Researcher: The binder covers a surface of strands, loops and a few helical residues on a lumazine-binding protein from Bacteroidota.

Target: MKTTKEDSLAITQALEDYYFKGIYEGDTDKLRKVLNPGTLLFADIKGQPYFKTLDQYLDGVANRQSPKDSGKPFKGTVISVEVINTIAVAKVHVKMYEFNYDELLSFHKIDNRWMMVNKMFTDVSE

Starting binder: DPNMTKEEQLARFLELAESYPSEDPEESAEFERLARALGQLAKRGELSPADRQAFREALSQFVS

Predicted structure:
């Protein structure tokens, strides 16, 4: 019998292997392994609204210098994962450049894989 | 800078954003301070619509 602990570990591993590394490297193929088609991204950043579709987000990632190439700080941390059957929310923190982000990431288990379907985030103080 | 106008703060922020990352730690610190200051101005409604849009566009390069 699979447990909530096994699902939480699977989500954490997907975040480490594809989400954080994908952002760090600017690797849109890696990001697509965890970001489900149709994912929407919503934020307020320095009080400014931000809304992107997945394709708009990935276009931005592909057309900017990656954190890896910049040599500036990058660190992604999984804070918590809450699983209910086949849906979940992960809270993560991402330090990137001069910014710190707290993120609420919604997941759905699709074809026996945990895929992100929504990203809500905002910049926070250190 | 306490003597910079909000128009000067935005212009300097956009300059730093365009050349980011800087190898100069003082410019990196200045970038962070200006982002915070402009964010406060935007929250208080003290940026023109054009200036707010320019700030938003520059910030989008730095999203996770």
């Amino acid at each position: 019998m699979k447990t909530t602990k096994e699902d939480s570990l699977a989500i954490t591993q997907a975040l480490e292997d594809y989400y954080f590394k994908g952002i760090y490297e600017g690797d849109t193929d890696k990001l697509r392994k965890v970001l489900n088609p149709g994912t929407l991204l919503f934020a307020d950043i320095k009080g400014q609204p931000y809304f992107k579709t997945l394709d708009q987000y990935l276009d931005g990632v592909a057309n900017r210098q990656s954190p890896k190439d910049s040599g500036k700080p990058f660190k992604g941390t999984v804070i918590s994962v809450e699983v209910i059957n086949t849906i979940a929310v992960a809270k993560v923190h991402v330090k990137m450049y001069e910014f710190n982000y707290d993120e609420l990431l919604s997941f759905h288990k699709i074809d026996n894989r945990w895929m992100m379907v929504n990203k809500m985030f905002t910049d926070v103080s250190e | 800078d306490p003597n910079m106008t909000k128009e000067e703060q935005l212009a300097r922020f956009l300059e730093l954003a365009e050349s980011y990352p800087s190898e100069d730690p003082e410019e990196s610190a200045e970038f962070e301070r200006l982002a915070r200051a402009l964010g406060q101005l935007a929250k208080r409604g003290e940026l023109s619509p054009a200036d707010r849009q320019a700030f938003r566009e520059a910030l989008s390069q730095f999203v996770s």

Modeller: The binder's third helix and tail lie along target I45 to Y50 and reach Y101 and F121, while an earlier loop meets target K72 and E98. All structures and binding effects here come from prediction, not laboratory measurement. Each mutant changes the parent sequence, meaning the best binder so far, and is compared with it.

Researcher: Is the binder with Q53K predicted to be weaker or stronger?

Modeller: Neither. This third-helix position makes no steady target contact as glutamine or lysine. Neighbouring R52 loses its packing on target Q48 at no apparent cost. The parent sequence stays.

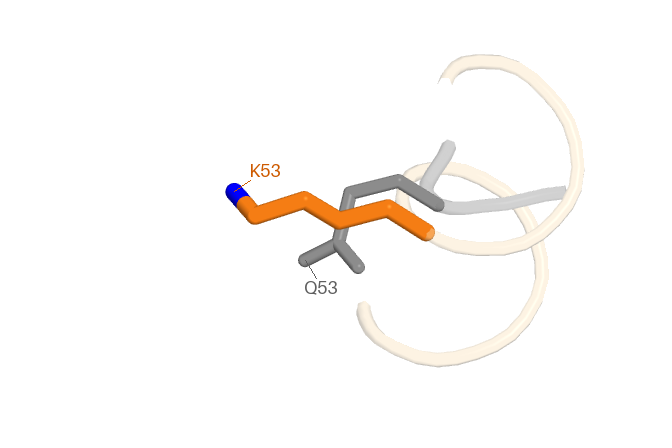
Q53K has no target residue near enough to draw; close-ups show old side chains gray, new ones orange and target residues blue. These views use one predicted model apiece and draw its polar contacts as dashes; a bond that most other predictions lack is treated as absent in the text.

Researcher: Is F55W with S64F a predicted gain, loss or neutral?

Modeller: A large loss. In the parent sequence, helical F55 rests on target K46 and Q48. Terminal S64 fits against target V94 and Y101, hydrogen-bonding to E103 and, through its backbone, Y57 and K119. The mutant cannot be placed reliably. Crowding is plausible, but either enlargement could be responsible.

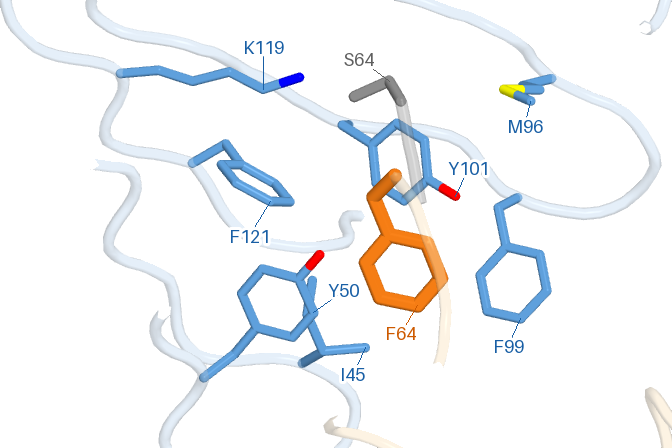
S64F with target M96, Y101, K119 and F121.

Researcher: Does F55L with V63A diminish predicted binding?

Modeller: No, it is about the same. Leucine keeps target Q48 but loses K46. In the tail, alanine gives up target I45 while retaining Y50, F121 and the backbone bond to R64. Both positions seem to tolerate less bulk, though the mutant is not kept.

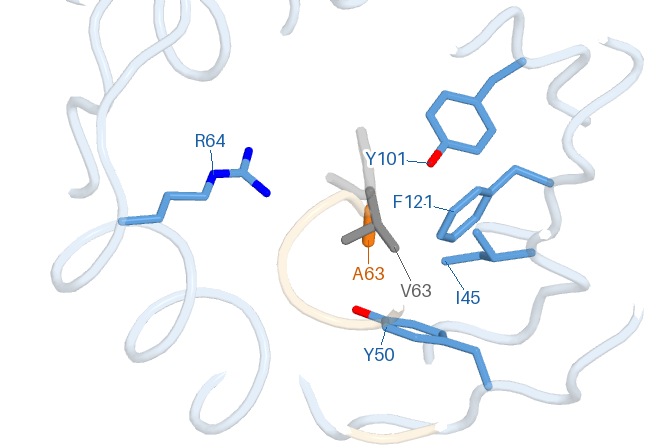
V63A with target I45, Y50, R64 and F121.

Researcher: Weaker or stronger with F62Y and S64E?

Modeller: Far weaker, by prediction. F62, ending the third helix, normally lies against target Y97 and F99, its backbone bonded to Y101. No dependable binding arrangement emerges for the mutant. Glutamate at 64 might repel target E103, but its effect cannot be separated from the added hydroxyl at 62.

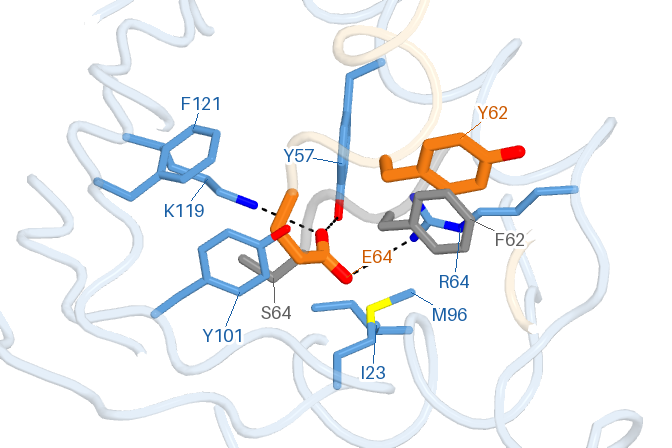
S64E and F62Y with target Y57, R64, Y101 and K119.

Researcher: How would you label E32R with A35E?

Modeller: A predicted loss. In the second helix, arginine removes a like-charge pairing with target E98, and glutamate gains packing on target K46 and F99. That sounds favourable, but binder P21, S28 and L59 each lose a contact, perhaps outweighing the local benefit.

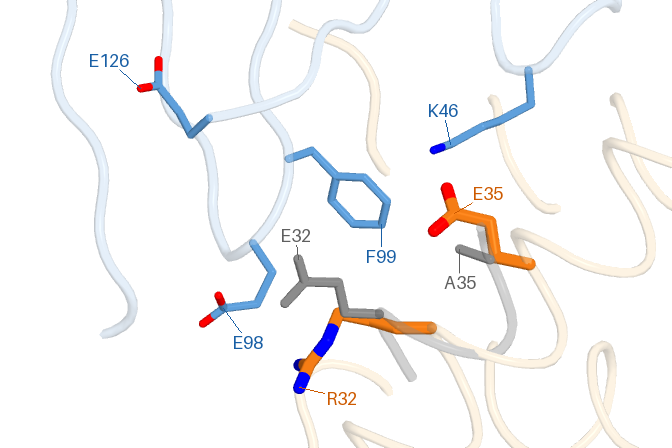
E32R and A35E with target K46, E98 and F99.

Researcher: Is binding diminished with Y20F, A42I, R52E and F55V?

Modeller: Yes, in the prediction. Without its hydroxyl, loop residue 20 loses the hydrogen bond to target E98, and its packing shifts from Y97 to F99. Binder I42 and E52 only graze target Q48, and V55 loses target K46. No single change can be blamed.

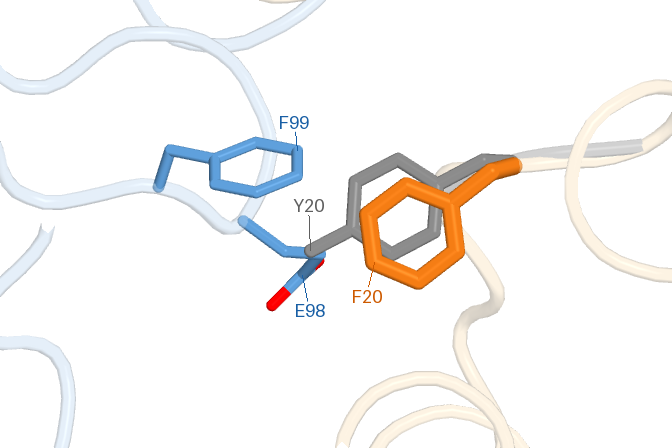
Y20F with target E98 and F99, the old binder overlaid on the new pose.

Researcher: Does G39D make the binder weaker or stronger?

Modeller: Weaker, as modelled. This second-helix glycine only brushes target K46, whereas aspartate packs there and hydrogen-bonds to target Q48. However, binder Y20 and S28 lose their hydrogen bonds, suggesting that accommodating aspartate disturbs the fit elsewhere.

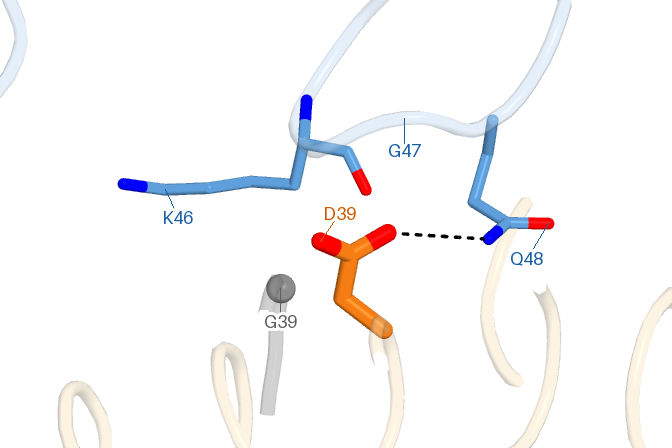
G39D with target K46, G47 and Q48.

Researcher: Gain, loss or neutral for S22T, F31I, R52E and S64R?

Modeller: A large predicted loss. Originally the S22 backbone bonds to target K72, F31 meets target F99 and R52 meets target Q48. The mutant's placement is uncertain. Arginine may be too long for the site holding S64, though any of the four changes could contribute.

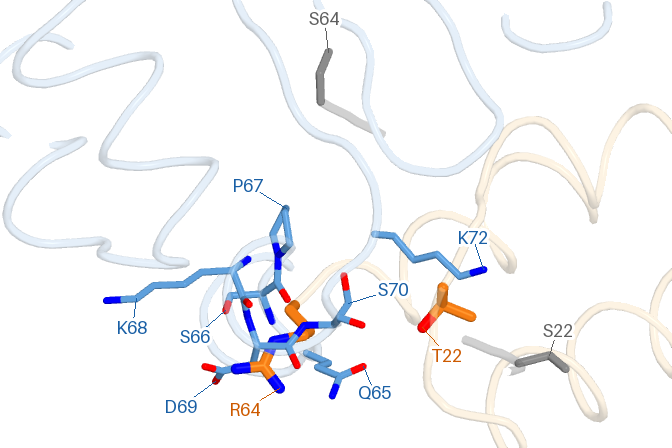
S64R and S22T overlaid on the earlier pose, with target Q65, S70 and K72.

Researcher: Does binding diminish with F55M and F62E?

Modeller: Yes, predicted binding falls steeply. Two third-helix rings disappear, and no trustworthy pose remains. Burying a charge where F62 meets target Y97 and F99 would probably be costly, but methionine's share is unknown.

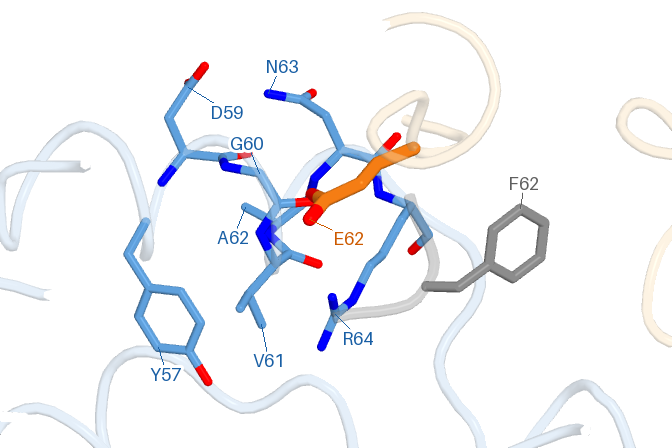
F62E overlaid on the earlier pose, with target Y57, V61 and R64.

Researcher: Weaker or stronger with G39A, A50E, S60W and V63A?

Modeller: Predicted stronger. A39 now rests on target K46. In the third helix, W60 reaches target Y50 and K52 and bonds to the P49 backbone, where serine had no lasting contact. Binder E50 stays clear of the target, and A63 keeps target Y50, F121 and R64. Added packing may help, but no change is isolated. All four enter the parent sequence.

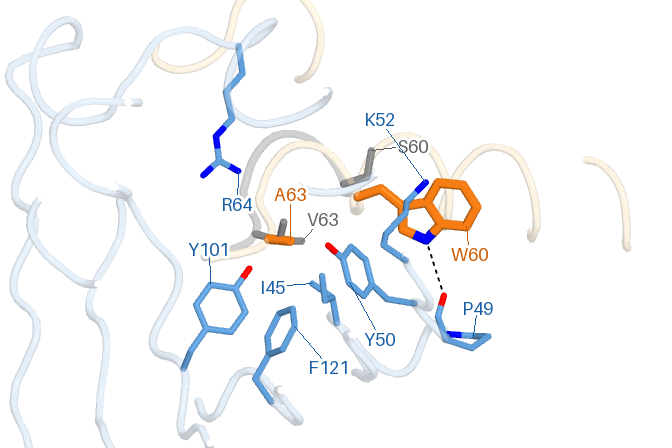
V63A and S60W with target P49, Y50, K52 and F121.

Researcher: What label does S64N get?

Modeller: A large computed loss. Serine's hydrogen-bond network with target Y57, E103 and K119 gives way to an unresolved complex. This change stands alone, so polarity is evidently insufficient here; size and bonding geometry probably matter.

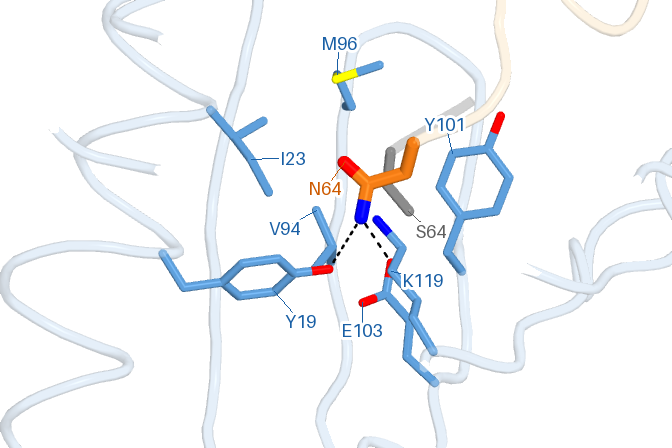
S64N with target V94, Y101, E103 and K119.

Researcher: Is binding diminished by R56F with L59F?

Modeller: Yes, greatly, as predicted. In the third helix, residue 56 loses target P49, while residue 59 loses target Q48 but keeps I45, K46 and F99. Binder S22 also loses its bond to target K72. The rigid rings may fit less well than the flexible originals.

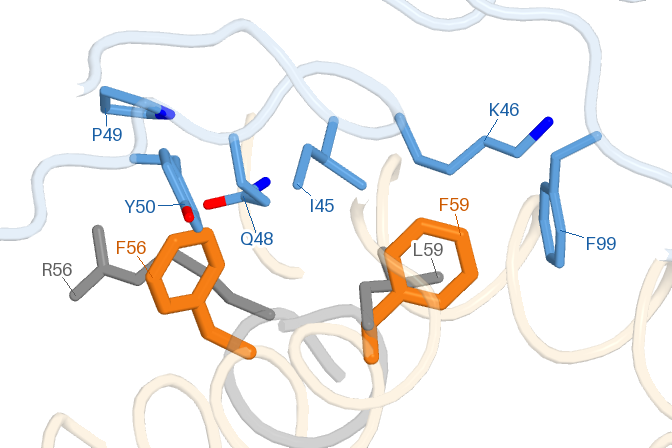
L59F and R56F with target I45, Q48, P49 and F99.

Researcher: And D24N with W60Q, weaker or stronger?

Modeller: Far weaker in the prediction. Loop residue D24 has no regular target partner, whereas W60 engages target P49, Y50 and K52. The mutant finds no convincing position, so contacts cannot tell us which change matters.

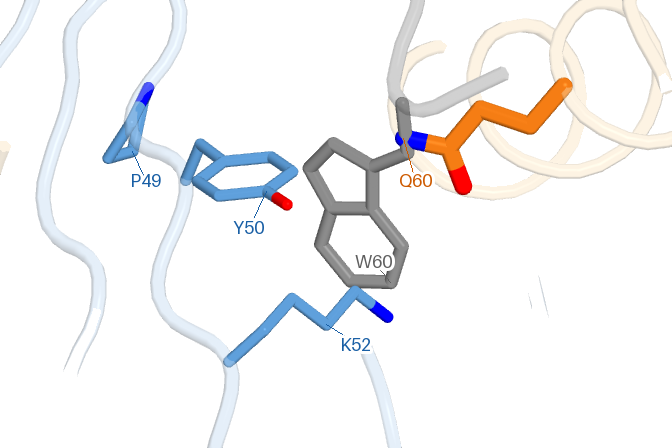
W60Q overlaid on the earlier pose, with target P49, Y50 and K52.

Researcher: Is S28D with W60S a gain, loss or neutral?

Modeller: A predicted gain, and both join the parent sequence. Second-helix residue 28 only skims target K72, before and after. S60 keeps just target Y50, but binder Y20 and R56 gain hydrogen bonds to the backbones of target E98 and P49, respectively. Serine may leave room for R56 to take over tryptophan's bond. Tryptophan itself is dispensable in this setting.

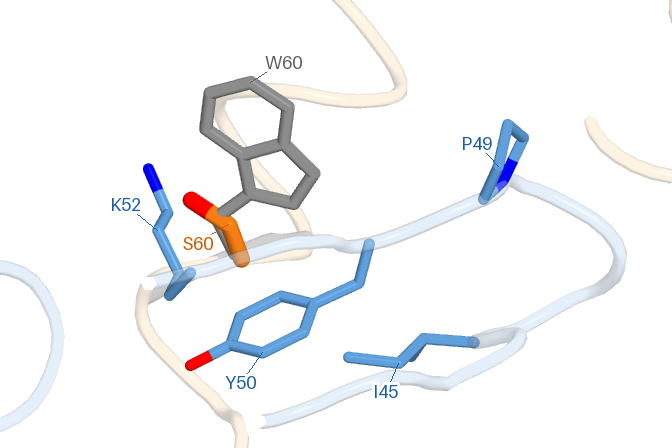
W60S with target P49, Y50 and K52.

Researcher: Do F31P and R56E diminish binding?

Modeller: Yes, the expected drop is large. The old contacts, F31 with target F99 and R56 with target Q48 and P49, have no reliable counterpart in the mutant. Proline may disrupt the second helix, and glutamate cannot donate arginine's hydrogen bond.

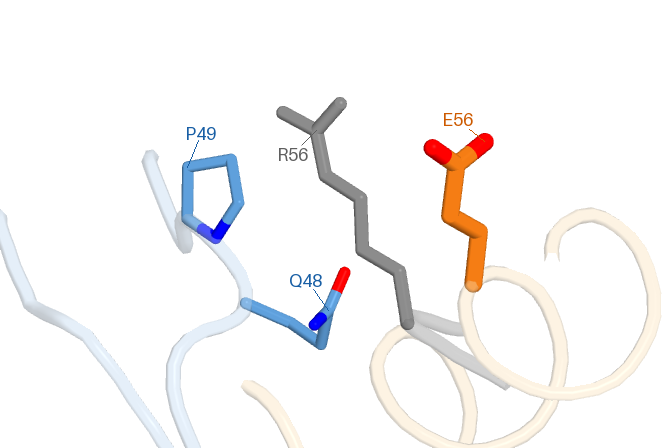
R56E overlaid on the earlier pose, with target Q48 and P49.

Researcher: Weaker or stronger with F31M and A42T?

Modeller: Much weaker, as computed. M31 loses target F99, while residue 42 still only grazes target Q48. Binder R56 loses its bond to target P49, and D28 approaches the like-charged target E98. These shifts may outweigh a new salt bridge from binder E32 to target K46.

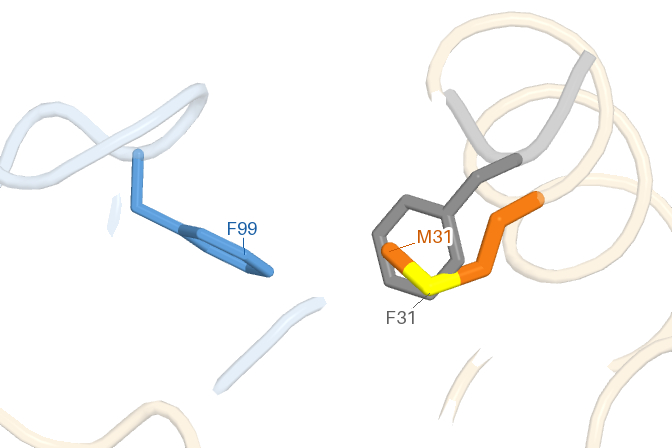
F31M with target F99.

Researcher: How would you classify S64I?

Modeller: A predicted loss. Isoleucine keeps the backbone bonds to target Y57 and K119 and adds packing on I23 and F121, but cannot hydrogen-bond to E103. Binder Q61 also loses its backbone bond to target R64. Extra hydrophobic contact seems a poor substitute for serine's hydroxyl.

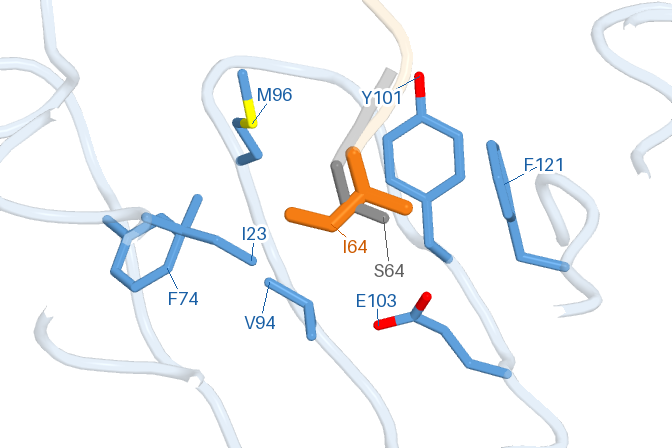
S64I with target I23, V94, E103 and F121.

Researcher: Is binding diminished with A35G?

Modeller: No, it is predicted to be enhanced, and the change is kept. Either residue in this second-helix position only brushes target K46, so the contacts do not explain the gain. Binder F31 even loses its packing on target F99, suggesting that contact is not essential.

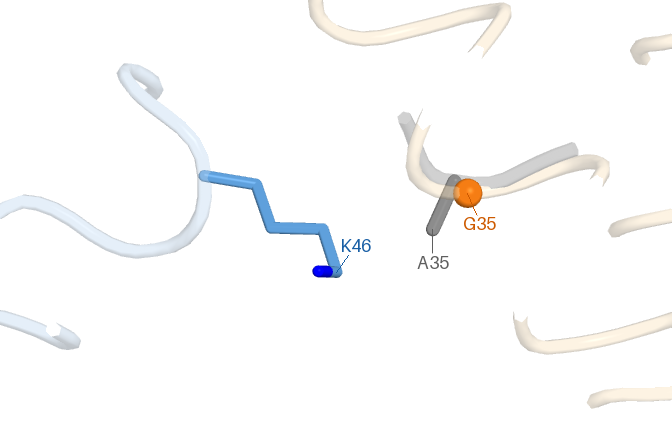
A35G with target K46.

Researcher: Which design is best overall?

Modeller: The one carrying S28D, A35G, G39A, A50E and V63A, with residue 60 back to serine. Its predicted binding is far better than the starting binder's, and its interface is confidently modelled.

Final binder: DPNMTKEEQLARFLELAESYPSEDPEEDAEFERLGRALAQLAKRGELSPEDRQAFREALSQFAS

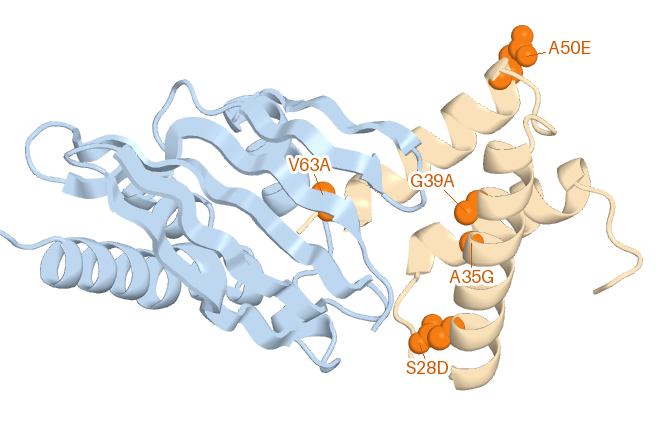
The final complex, target pale blue and binder pale orange, with side chains that differ from the start as orange spheres.

Researcher: What does this target want from a binder?

Modeller: The predictions favour an interface carried by the third helix and tail: arginine at 56 bonding to the target P49 backbone, leucine at 59 against target I45 and F99, phenylalanine at 62 against target Y97 and F99, a small hydrophobic residue at 63, and serine at 64 bonding to target E103. Binder Y20 to S22 hold a second patch around target K72, Y97 and E98, and small residues suit binder positions 35 and 39.

They disfavour aspartate at 39 and every larger replacement tried at 64. Replacing binder F31, R56, L59 or F62 also looks risky, though that evidence comes only from combined changes.